Mutations in a minibinder against a PTS sugar transporter

The target was a PTS sugar transporter from Actinomycetes.

Target sequence: MRYRDETDPQRAARLHAKTREKDMATKAEKIVAGLGGIENIDEIEGCITRLRTEVHDASKVDEAALKAAGAHGVVKMGTAIQVVIGTDADPIAADIEDMM

Starting binder sequence: PRRRRIYYDYYEDQYIDDPEYLKKNAPPGIYVKVFKFKSKNEAEEALEKEVEEAEENDDGDYDILVLKKKDGRYVLIVAYRPYPQ

Structure prediction before any mutation:
């Protein structure tokens, strides 16, 4: 039991997650959460000032969370979701694509 | 996948907060203009003119967008990123 705790990769991952929470979620991570999590994102593209996305389930999209992440506007057209995030849209889209 | 050079959209029932932030915080190499109109027709005409100019100028990438403010005005945002020289 104690030896398993020292070598348990799941415990080590939880400790790293706690340390990372102290450093706050990145802007890209906050936007993913507002879009319903990484598994809810079908497509994403940066467009100078906005993220253009297709999601699987639009009911999981949290506009208030997206605005808290820095969105100045959120467009919902069925499952097509656009986030007017600012002129850092292309770097953010790249970060999210790396998570996918 | 290959990106389009020009994006443009018009949304009558979708809102933007603080559009001037985009203009004030544009980094070098990205240029943002923000216009406000009282009428839908003026905003549509302005969007069409910006799209036509972007199509005629093969000089960079454009994102051209109309949204509303909560005060009922229409906001046209033109973002432009010229190709490197």

Every structure described here, and every gain, loss or lack of change, was estimated by computation rather than measured.

1. The first variant placed glutamate in place of binder Arg4, a loop residue near the like-charged target Arg52. Predicted affinity decreased, and the starting design remained the current lead. Glu4 made no lasting contact with the target, and the contacts did not explain why removing an apparent repulsion was costly.

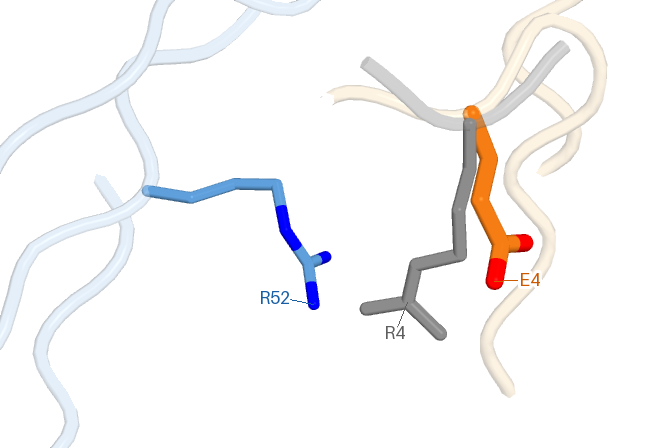
Glutamate in place of Arg4 near target Arg52, with the old side chain gray, the new one orange and target residues blue. Each close-up shows one of several predicted models, with close polar atoms joined by dashes; some don't hold up in repeat predictions, and the text doesn't count them.

2. This variant combined proline in place of Asp9, methionine in place of Tyr11, arginine in place of Asp17 and glutamine in place of Ile30. The binder's Asp9 had formed salt bridges with target Arg50 and Arg52, and its Asp17 with target Lys67. Tyr11 had touched target Val75 and Gln82, and Ile30 target Ile48 and Thr87. A large predicted loss followed. The binder could not be placed reliably, plausibly because salt bridges were removed and proline disturbed its first strand.

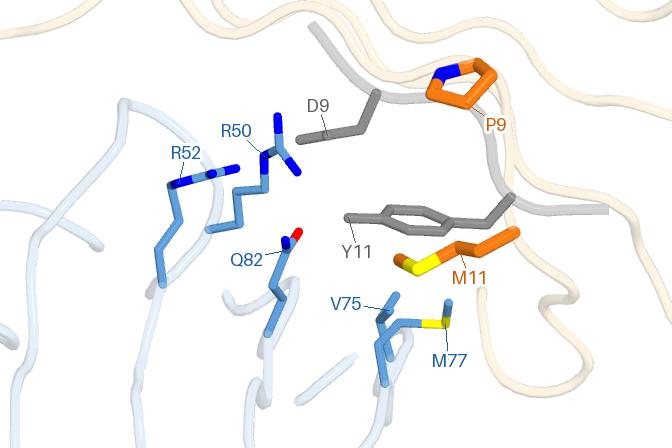
Methionine in place of Tyr11 and proline in place of Asp9, overlaid on the earlier pose near target Arg50, Arg52, Val75 and Gln82.

3. The binder received phenylalanine in place of Tyr11, glutamate in place of Tyr21, and isoleucine in place of both Leu22 and Leu65. Tyr11 had hydrogen-bonded to target Gln82, while the others lay against target His72, Gly86 and Arg50, respectively. Predicted affinity increased, and this variant became the current lead. Phe11 added contact with target Met77, Ile22 with target His72 and Ile65 with target Val84, whereas Glu21 only grazed the histidine. Broader nonpolar packing may have helped, although no mutation was isolated.

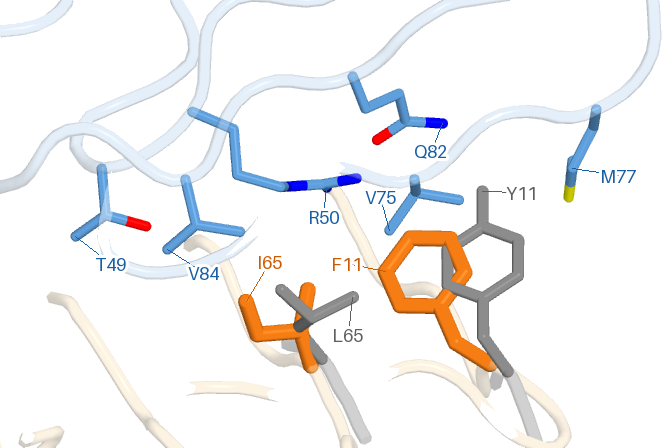
Phenylalanine in place of Tyr11 and isoleucine in place of Leu65, with target Arg50, Val75, Met77, Gln82 and Val84.

4. Arginine in place of Tyr7 accompanied phenylalanine in place of Ile22. The tyrosine had contacted target Glu45 and Cys47, and the isoleucine target His72 and Gly86. Predicted affinity decreased sharply. Phe22 additionally reached target Thr49 and Thr87, but binder Asp17 lost its salt bridge and a backbone hydrogen bond, and Arg7 sat near target Arg52. Either the ring's bulk or charge repulsion could have contributed.

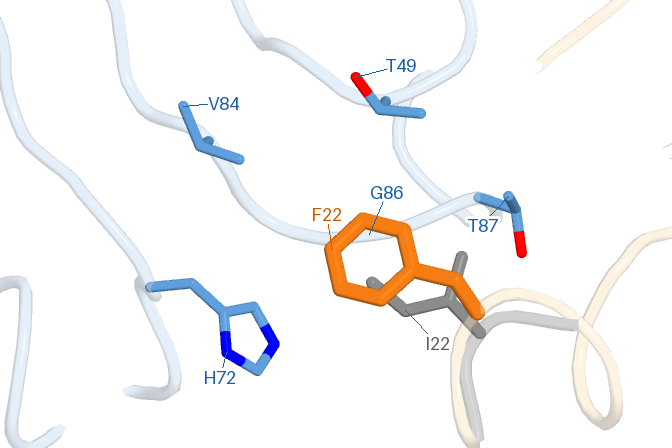
Phenylalanine in place of Ile22 near target Thr49, His72, Gly86 and Thr87, with the old binder overlaid on the new pose.

5. Threonine was introduced in place of Val32, a third-strand residue that brushed target Thr87. The predicted loss was large. Thr32 kept that marginal contact, while binder Tyr7 stopped packing against target Glu45 and binder Asp18 lost a hydrogen bond to target His72. The local contacts offered no explanation, though the hydroxyl may have disturbed the binder's own packing.

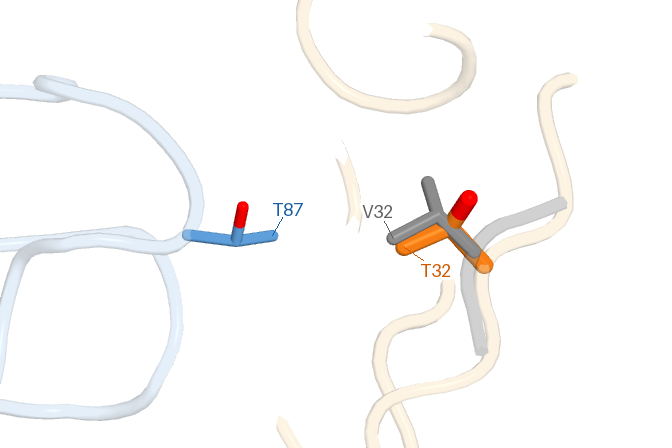
Threonine in place of Val32 beside target Thr87.

6. Serine in place of Asp9 was paired with threonine in place of Asp63. Both aspartates had formed salt bridges with target Arg50, and Asp63 also hydrogen-bonded to target Thr49. The result was a large predicted loss, with no dependable binding orientation. Neutral hydroxyl groups probably could not replace two carboxylates around the arginine.

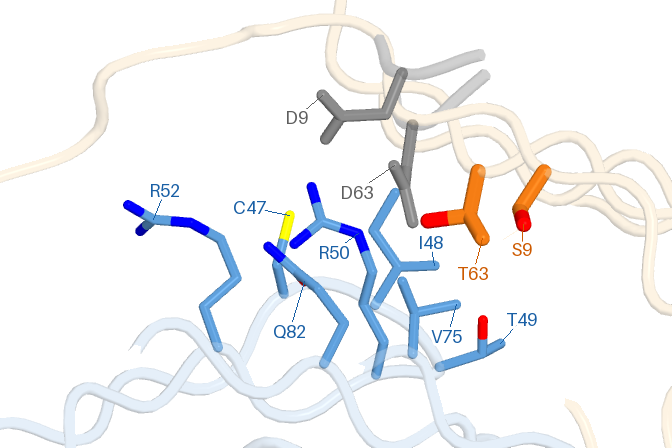
Threonine in place of Asp63 and serine in place of Asp9, with target Cys47, Ile48, Thr49, Arg50 and Arg52.

7. The fourth strand received asparagine in place of Asp63, the partner of target Arg50, and valine in place of binder Leu67, which lightly touched target Val75 and Val84. Predicted affinity decreased greatly. Asn63 retained its packing and the hydrogen bond to target Thr49 but formed no salt bridge, and Val67 had no stable contact. This suggested that charge mattered at position 63, although the shorter valine may have shared responsibility.

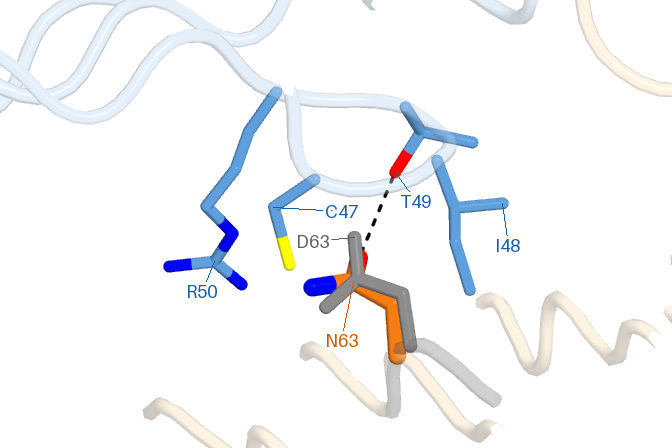
Asparagine in place of Asp63 beside target Cys47, Ile48, Thr49 and Arg50.

8. Histidine in place of Tyr8 came with proline in place of Asp17. Tyr8 had grazed target Arg50, whereas Asp17 paired with target Lys67 and hydrogen-bonded through its backbone to target His72. A large predicted loss resulted. Neither new residue held a contact, and the binder shifted on the target. Proline lacks both a charge and a backbone amide hydrogen, which probably released this loop.

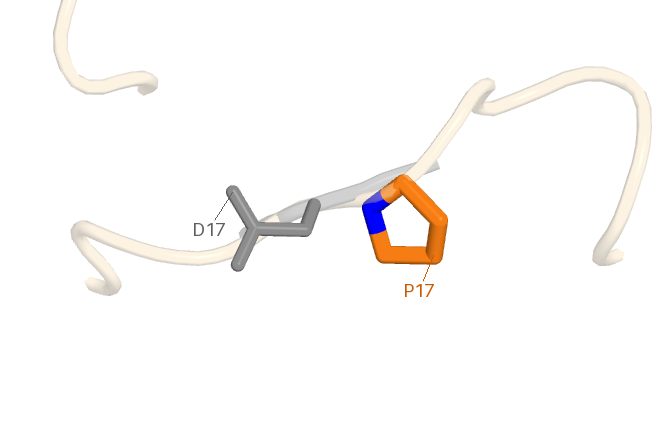
Proline in place of Asp17, with the old binder overlaid on the new pose.

9. Histidine was tested in place of Ile22, which rested against target His72 and Gly86 from the first helix. Predicted affinity decreased steeply. His22 kept only the glycine contact, and binder Ile30 traded target Thr87 for target Ile48. A polar ring seemed to suit this site less well than an aliphatic side chain.

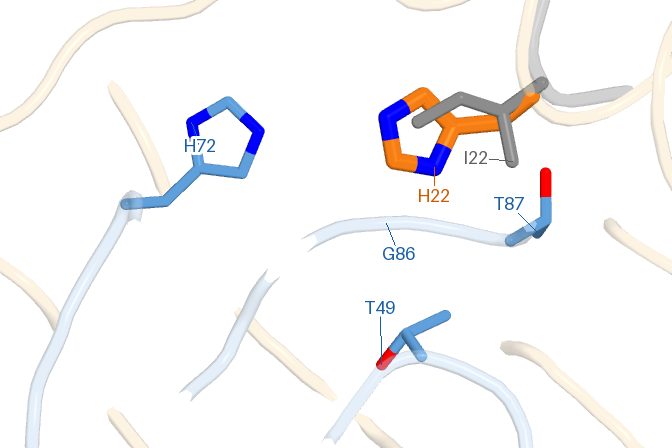
Histidine in place of Ile22 near target His72, Gly86 and Thr87, with the old binder overlaid on the new pose.

10. This variant carried leucine in place of both Ala26 and Asp61, glutamate in place of Ile65 and methionine in place of Arg81. The first two had skimmed target Thr87 and Ile48, respectively. Ile65 had packed against target Arg50 and Val84, while Arg81 touched target Ile48 and paired with target Asp90. The predicted loss was large, and no reliable complex emerged. Burying a charge at position 65 and removing the salt bridge were both plausible causes.

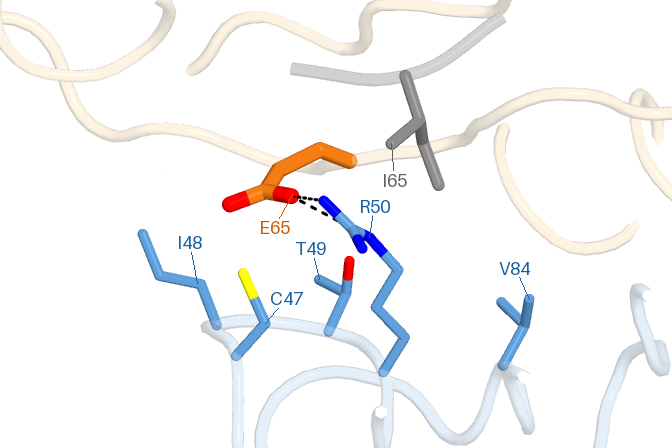
Glutamate in place of Ile65 near target Thr49, Arg50 and Val84.

11. The first helix received glutamate in place of Lys23, which had no persistent target contact. A predicted gain made this variant the current lead. Glu23 likewise stayed out of contact, although binder Ile22 now reached target Thr49. The effect was presumably indirect, perhaps through a small adjustment of the helix or longer-range electrostatics.

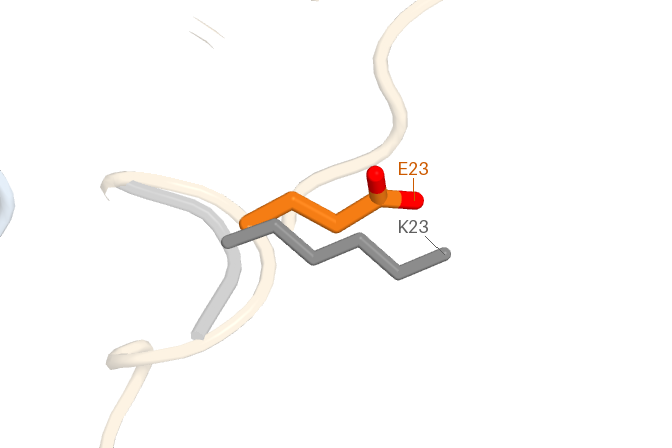
Glutamate in place of binder Lys23.

12. Aspartate was placed in a loop in place of Asn57, which did not steadily engage the target. Predicted affinity was essentially unchanged, and the current lead was kept. Asp57 also had no target partner, which probably explained why the added charge mattered so little.

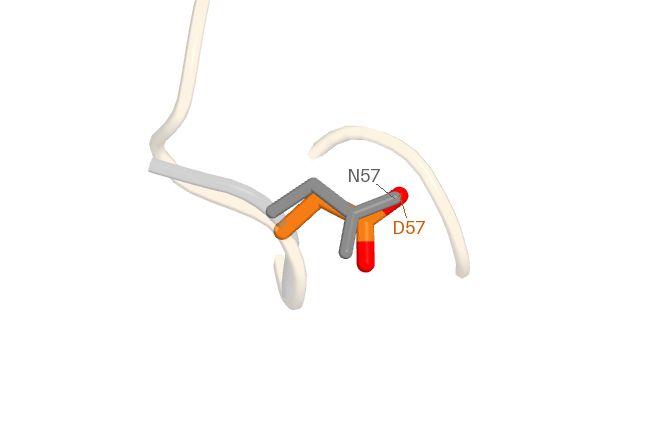
Aspartate in place of binder Asn57.

13. Tyrosine in place of Phe11 and leucine in place of both Ile22 and Ile65 restored starting residues, alongside phenylalanine in place of the noncontacting binder Leu47. Phe11 had touched target Val75, Met77 and Gln82; Ile22, target Thr49, His72 and Gly86; and Ile65, target Arg50. Predicted affinity held about level, leaving the current lead in place. Tyr11 hydrogen-bonded to target Gln82, Leu22 lost target Thr49, and binder Asp9 gained a salt bridge with target Arg52. These exchanges may have offset one another.

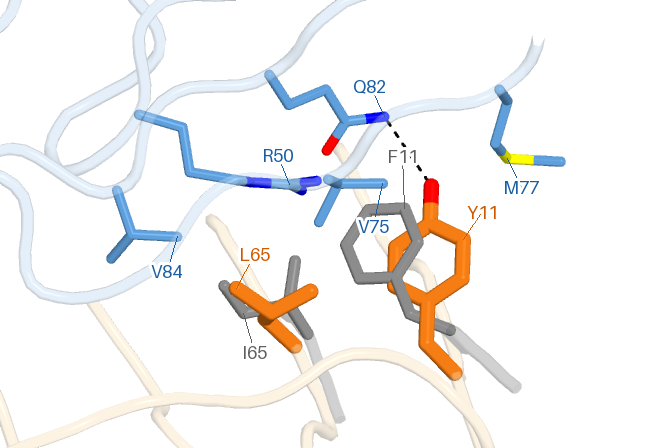
Tyrosine in place of Phe11 and leucine in place of Ile65, with target Arg50, Val75, Met77 and Gln82.

14. The second strand received tyrosine in place of Ile16, which lay against target His72. This brought a large predicted loss. Tyr16 additionally touched target Gly73 and Val84, but binder Asp63 lost its hydrogen bond to target Thr49. The larger ring may have gained its contacts by upsetting the fit elsewhere.

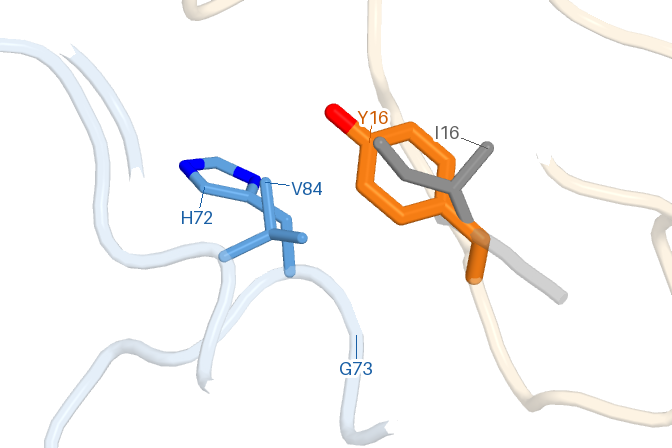
Tyrosine in place of Ile16 beside target His72, Gly73 and Val84.

15. Arginine in place of Tyr7 was now tested alone. The tyrosine had hydrogen-bonded to target Glu45 and packed against target Glu45, Cys47 and Arg52. Predicted affinity scarcely moved, and the mutation was not retained. A new salt bridge with target Glu45 perhaps balanced repulsion from target Arg52 and the contacts that binder Asp63 lost with target Ile48 and Thr49. By inference, Phe22 was the likelier source of the loss in variant 4.

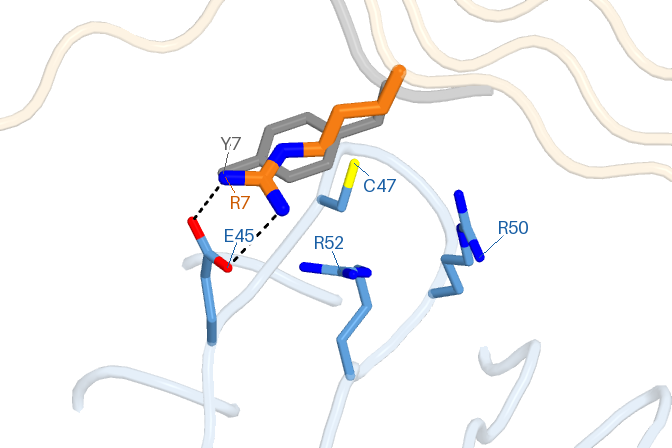
Arginine in place of Tyr7 with target Glu45, Cys47, Arg50 and Arg52.

16. Serine in place of Pro27 was combined with valine in place of Ile65. The old residues had packed against target Thr87 and Arg50, respectively. Predicted affinity increased, and both mutations entered the current lead. Ser27 hydrogen-bonded to target Thr87 through its backbone and side chain, while Val65 preserved the arginine contact. Binder Gln14 and Asp63 also gained hydrogen bonds to the target backbone at Lys76 and Thr49. These bonds probably helped, although the two mutations' contributions could not be separated.

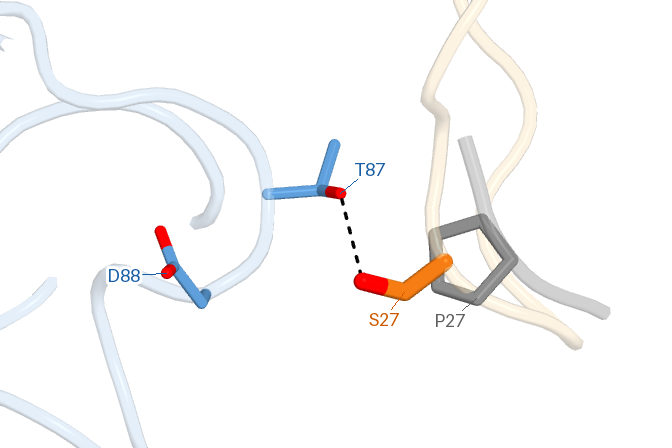
Serine in place of Pro27 beside target Thr87 and Asp88.

17. Valine in place of Gln14 accompanied leucine in place of Ile22. The glutamine had touched target Val75 and hydrogen-bonded to the backbone of target Lys76, and the isoleucine had contacted target His72 and Gly86. A predicted loss left the current lead unchanged. Val14 kept the packing without the hydrogen bond, and Leu22 lost the glycine contact. Because leucine had been tolerated in variant 13, the missing bond was the more likely cause.

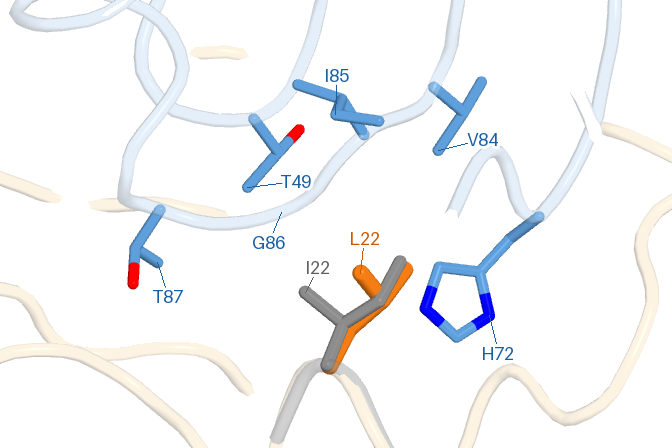
Leucine in place of Ile22 near target Thr49, His72, Gly86 and Thr87.

The best design overall was variant 16, which showed a large predicted gain over the start. It carried Phe11, Glu21, Ile22, Glu23, Ser27 and Val65 as its mutations, and its interface was modelled with confidence.

Final binder sequence: PRRRRIYYDYFEDQYIDDPEEIEKNASPGIYVKVFKFKSKNEAEEALEKEVEEAEENDDGDYDIVVLKKKDGRYVLIVAYRPYPQ

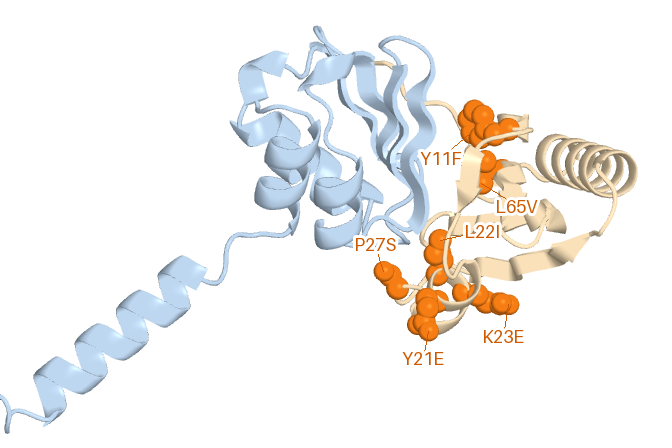
The final complex, with the target pale blue, the binder pale orange and side chains that differ from the start as orange spheres.

The predictions favored a binder that met the target's charges with opposite ones: Asp9 and Asp63 at target Arg50, Asp17 at target Lys67, and Arg81 at target Asp90. Every variant that removed one of these suffered a large predicted loss, although each carried more than one mutation. Asp17 also supplied backbone hydrogen bonds to target His72.

Around these pairs, the predictions favored an aromatic ring at binder position 11 over target Val75 and Met77, and aliphatic side chains at binder positions 16 and 22 against target His72 and at 65 against target Arg50. The best design also had side-chain hydrogen bonds from Gln14 to the backbone of target Lys76 and from Ser27 to target Thr87. Binder position 7 accepted tyrosine or arginine opposite target Glu45, and position 23 fared better with glutamate than lysine. The predictions argued against rings at binder positions 16 and 22, threonine at 32, glutamate at 4 and, less certainly, proline at 9 or 17 and glutamate at 65.